Client: A glutamate stands out on this target site, a charged residue among loops rich in hydrophobic side chains. The target is a glycosyl transferase from Hyphomicrobiales: MPLTMRASWRERAVSKAPRFNLTACAIFREEAPFLAEWIRFHQSVGFEHFYLYNNFSTDDFKTVLEPFIQQGLVTLVDWPRPVGQLSAYKDCIRRHWREALWIGLFDIDEFLFAPDGRDVRSVLNAYRDLPGVCVWQAFYGSSGHVERPKGPLVEAYTMRAGPDITTAKTIVNPRMVYKPGVHLSKFLSGEAMDTHRRIIVPGMPPKLDILRINHYWSRSLADLDQKIRRGDASTSAPRDRDWHFDFESKLNVERDEAILKAMRRAG

The starting binder is a nanobody: QLQLVESGGGLVQAGGSMRLSCAASGSISGYTVGWHRQAPGKQRELVAAIRSGGTYYDDSVKGRFTISRDNTKNTVYLQMNSLKVEDTAVYYCARWGEDDPKTAYWGQGTQVTVSS

How do they meet?

Consultant: Numbering sequentially along each chain, with no antibody scheme, that glutamate is the target's Glu191. The binder's CDR2 loop lies against it and the target stretch from Arg198 to Met204, while CDR3 reaches target Pro202. All structures and binding changes here are a model's predictions about the interface, not measurements.

Client: The first mutant changes binder tryptophan 96 to tyrosine. In CDR3, the tryptophan rests against target Pro202.

Consultant: Predicted binding is essentially unchanged, so the starting design stays. Tyr96 also lies on Pro202, suggesting that either aromatic ring can cover the proline. A salt bridge from binder Asp59 to target Lys207 disappears at no evident cost.

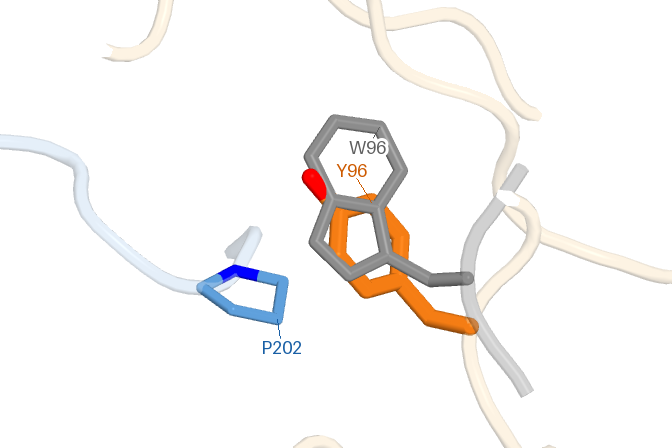
Tryptophan 96 to tyrosine beside target Pro202, with the old side chain in gray, the new one in orange and target residues in blue. Dashes in these pictures mark polar contacts in a single prediction; the text counts only contacts that most of the models share.

Client: What about glycine 53 to tyrosine, in CDR2? The glycine's backbone hydrogen-bonds to target Glu191.

Consultant: Predicted affinity stays about level, and the replacement is not kept. The tyrosine leans on target Gly190 and Glu191, but the hydrogen bond is gone, so the gain and loss may cancel.

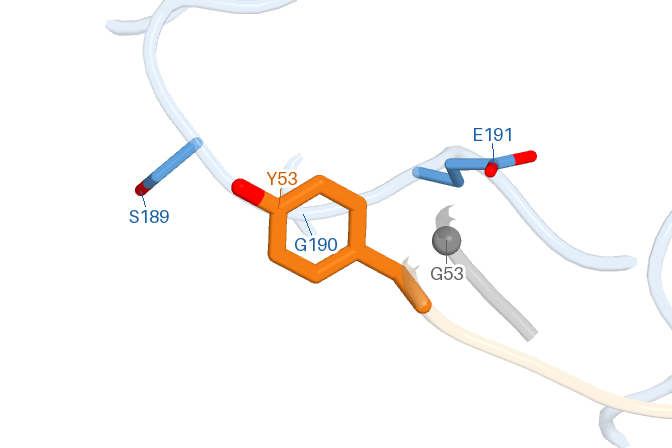
Glycine 53 to tyrosine, with target Ser189, Gly190 and Glu191.

Client: Next door, binder Ser52 only grazes target Glu191. What does serine 52 to glycine do?

Consultant: Predicted binding is improved, making this the best design so far. Gly52 still hardly meets Glu191. Elsewhere, binder Glu98 gains contact with target Lys186, while the binder loses its Gly53 hydrogen bond and Asp59 salt bridge. These contacts don't clearly explain the gain; glycine's backbone freedom may let the loop settle more comfortably.

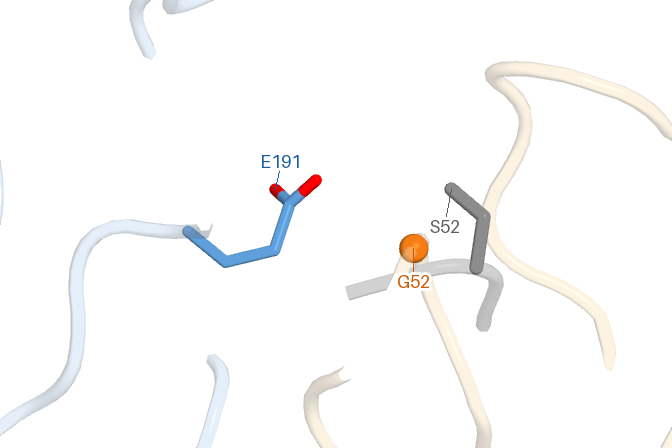
Serine 52 to glycine, near target Glu191.

Client: With Gly52 carried forward, take glycine 54 to aspartate. This CDR2 glycine lightly brushes target Glu191, Met193 and Ile199.

Consultant: Predicted affinity decreases sharply. The mutant has no reliable modelled placement, so any reason is tentative: aspartate could be repelled by Glu191, or the turn may need glycine's flexibility.

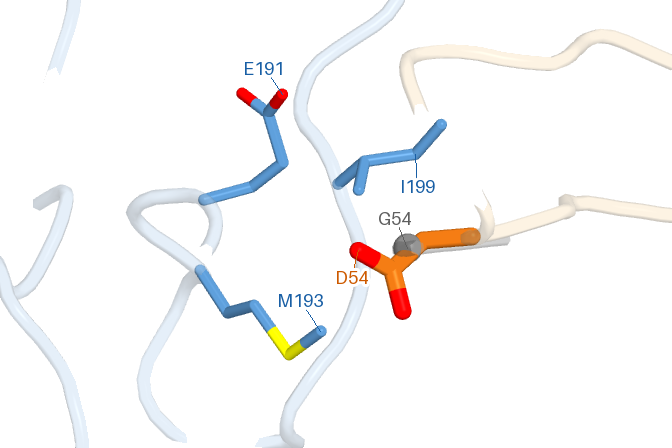
Glycine 54 to aspartate, with target Glu191, Met193 and Ile199.

Client: And arginine 51 to methionine, also in CDR2? The arginine lies against target Glu191 and Ile199, forms a salt bridge with that glutamate and hydrogen-bonds to the backbone of target Ile200.

Consultant: Predicted binding is greatly reduced, and the complex cannot be modelled with confidence. Methionine is long and flexible, but it can neither pair with a negative charge nor donate a side-chain hydrogen bond, which probably accounts for the loss.

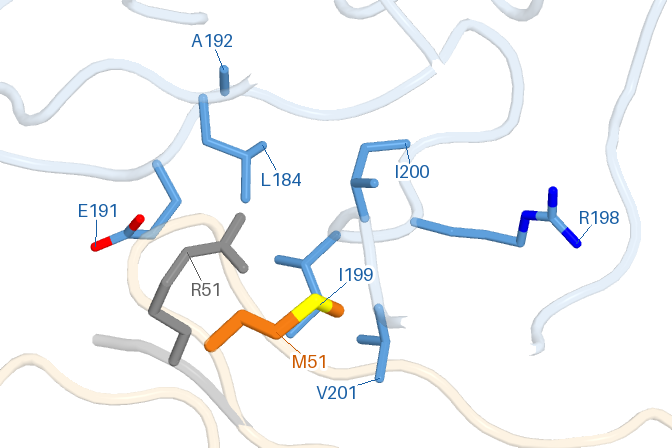
Arginine 51 to methionine, overlaid on the earlier design's pose, with target residues including Glu191, Ile199 and Ile200.

Client: Suppose we change arginine 51 to asparagine, facing the same Glu191, Ile199 and Ile200.

Consultant: Predicted affinity decreases. Asn51 still touches Glu191 and Ile199, but without the salt bridge or backbone hydrogen bond. Binder Tyr56 picks up target Ile199, while binder Thr32 leaves target Val201. A short, neutral amide seems unable to stand in for arginine's reach and charge.

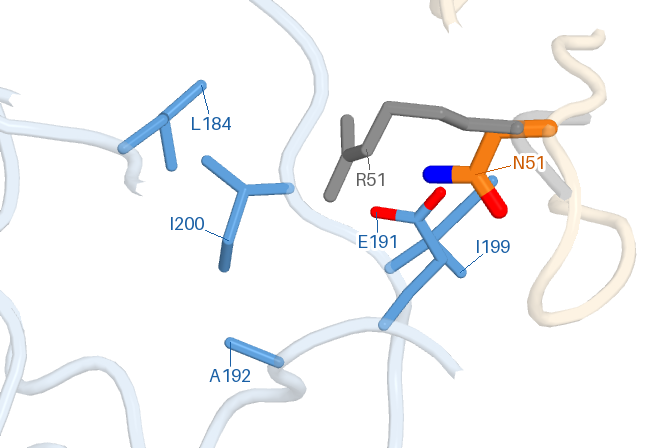
Arginine 51 to asparagine, with target Leu184, Glu191, Ala192, Ile199 and Ile200.

Client: At the start of CDR2, Ala49 sits against target Val201. How does alanine 49 to histidine fare?

Consultant: There is a large drop in predicted binding. No trustworthy arrangement emerges to show new contacts, but a bulky, polar ring plausibly fits badly where a methyl group meets valine.

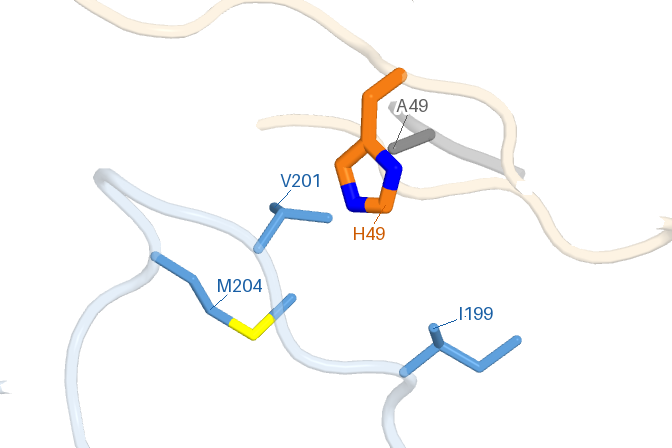
Alanine 49 to histidine, with target Ile199, Val201 and Met204.

Client: Then threonine 55 to methionine? That CDR2 threonine just skims target Arg198 and Ile199.

Consultant: Predicted binding is about the same, and the Gly52 mutant remains the best design so far. Methionine makes only glancing contact with Ile199, so this position probably lies too far toward the edge for a longer hydrophobic chain to help.

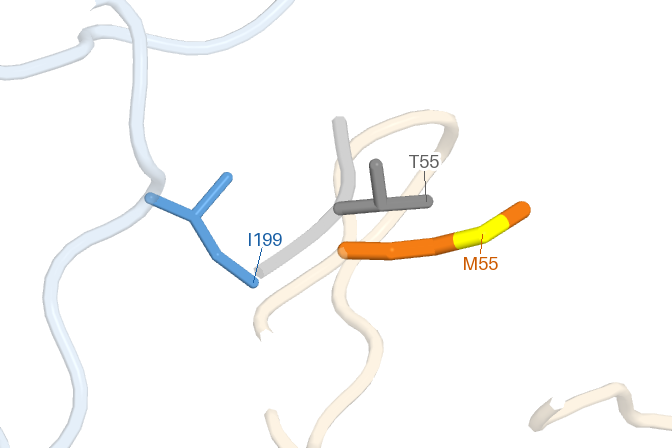
Threonine 55 to methionine, near target Ile199.

Client: What of arginine 51 to leucine, replacing the side chain that bonds to target Glu191 and Ile200?

Consultant: Predicted affinity decreases steeply, and how this mutant would sit is uncertain. Leucine might suit the nearby target Ile199, but like methionine it offers nothing to the glutamate's charge or the backbone, the likely problem.

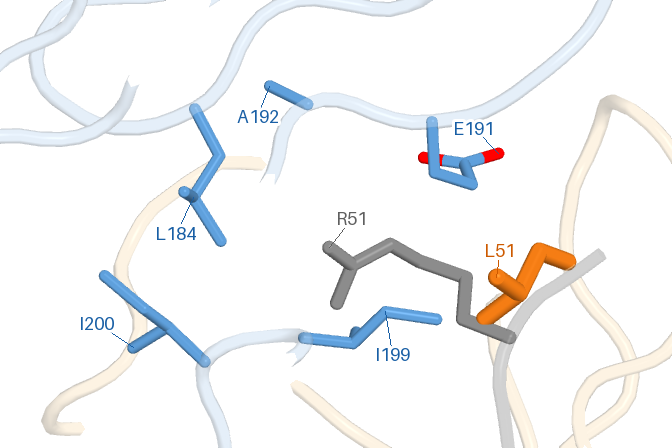
Arginine 51 to leucine, with target Leu184, Glu191, Ala192, Ile199 and Ile200.

Client: Over in CDR3, Pro101 contacts target Pro202. What happens with proline 101 to phenylalanine?

Consultant: Predicted affinity increases, and the best design so far now carries Gly52 and Phe101. The ring keeps Pro202 and adds target His183, Leu184, Ile200 and Val201. Binder Asp99 also gains contact with target Gly181, though binder Trp96 loses contact with Val201. Phenylalanine appears to fill a largely hydrophobic patch between two target loop segments that proline cannot span.

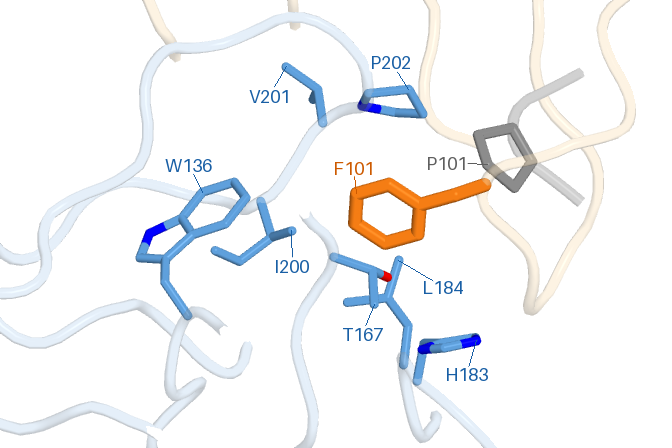
Proline 101 to phenylalanine, with target residues including His183, Leu184, Ile200, Val201 and Pro202.

Client: On that background, consider arginine 51 to valine. The arginine still engages target Glu191, Ile199 and Ile200.

Consultant: Predicted binding is much reduced. Valine touches target Ile199 and Val201 but leaves Glu191 without its salt bridge. Binder Phe101 gains target Ala168, and binder Asp99 loses a hydrogen bond to the backbone of target Val182. Hydrophobic contact apparently cannot repay the loss of arginine's polar bonds.

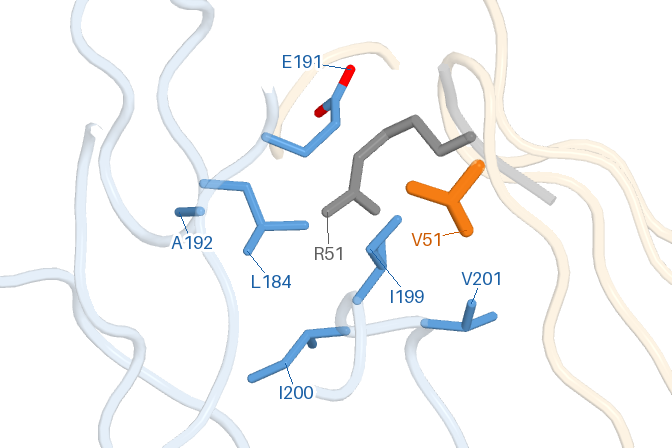
Arginine 51 to valine, with target residues including Glu191, Ile199 and Val201.

Client: How about alanine 49 to phenylalanine, where the binder's methyl group meets target Val201?

Consultant: The result is a large decrease in predicted affinity. The ring reaches target Ile199, Ile200, Val201 and Met204, but binder Arg51 loses its close packing against Glu191 and Ile199. Together with the histidine mutant, this suggests that there is little room here, and that bulk disturbs a valuable neighbour.

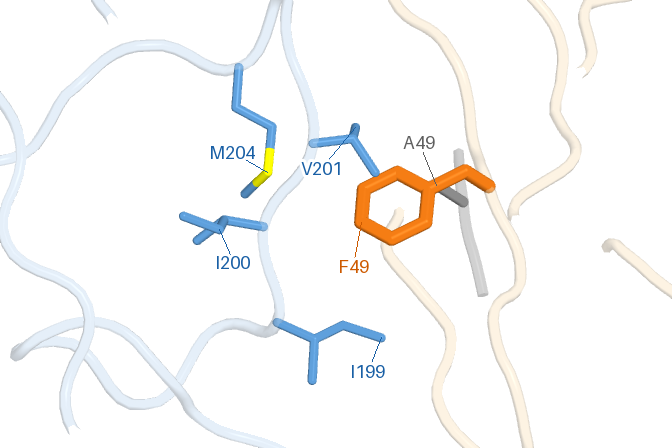
Alanine 49 to phenylalanine, with target Ile199, Ile200, Val201 and Met204.

Client: And binder phenylalanine 101 to isoleucine? The ring spans target His183, Leu184 and Ile200 through Pro202.

Consultant: Predicted binding is strongly reduced. Isoleucine retains only Pro202, and binder Asp99 loses both its contact with target Gly181 and its hydrogen bond to the Val182 backbone. Being hydrophobic seems insufficient: isoleucine, like proline, lacks the ring's reach and broad face.

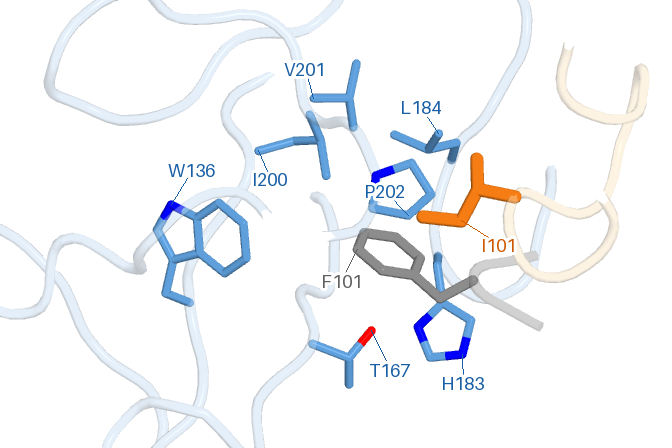
Phenylalanine 101 to isoleucine, with target residues including His183, Leu184, Ile200, Val201 and Pro202.

Client: What does arginine 51 to threonine give, in place of the arginine's contacts with target Glu191, Ile199 and Ile200?

Consultant: Predicted binding is reduced, so arginine stays. Thr51 hydrogen-bonds to Glu191 and touches Ile199. The binder's Gly53 backbone bonds to Glu191 again and its Tyr56 meets Ile199, while its Glu98 loses packing against target Lys186. Polarity beside the glutamate may explain why threonine and asparagine cost less than the hydrophobic replacements, though neither reproduces the salt bridge.

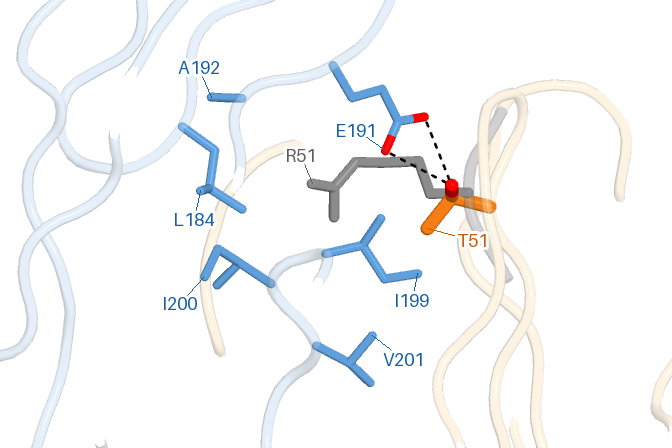
Arginine 51 to threonine, with target residues including Glu191, Ile199 and Ile200.

Client: Which design comes out best overall?

Consultant: The one combining serine 52 to glycine with proline 101 to phenylalanine: QLQLVESGGGLVQAGGSMRLSCAASGSISGYTVGWHRQAPGKQRELVAAIRGGGTYYDDSVKGRFTISRDNTKNTVYLQMNSLKVEDTAVYYCARWGEDDFKTAYWGQGTQVTVSS

Its predicted binding is greatly improved over the start, and its interface is modelled with moderate confidence.

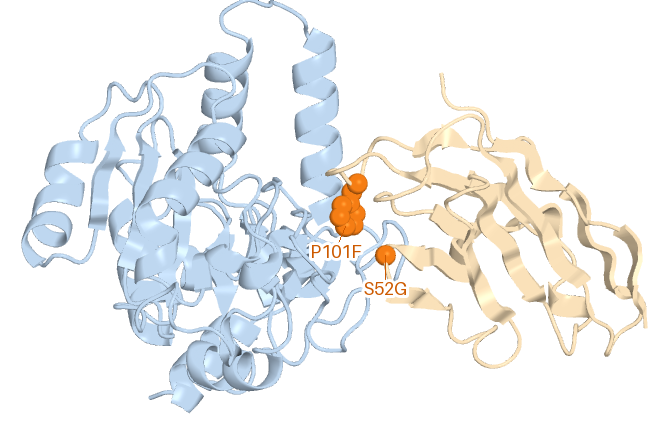
The whole final complex, with the target in pale blue, the binder in pale orange and side chains that differ from the start as orange spheres.

Client: So what does this target want from a binder?

Consultant: The predictions favor two anchors. One is arginine at binder position 51, long and positive, pairing with target Glu191 while bonding to the Ile200 backbone. The other is a large aromatic side chain at 101, here phenylalanine, bridging target His183 and Leu184 to the stretch from Ile200 to Pro202. They also favor a small alanine at 49 and glycines at 52 and 54.

In the final model, binder Glu98 forms salt bridges with target Lys179 and Lys186, and binder Asp99 hydrogen-bonds to the target backbone from Val182 to Leu184, although no mutant tests either. Binder positions 53, 55 and 96 each tolerate the one replacement tried, without benefit. The predictions argue against bulk at 49, aspartate at 54, a smaller aliphatic residue at 101 and giving up Arg51, above all for a hydrophobic side chain.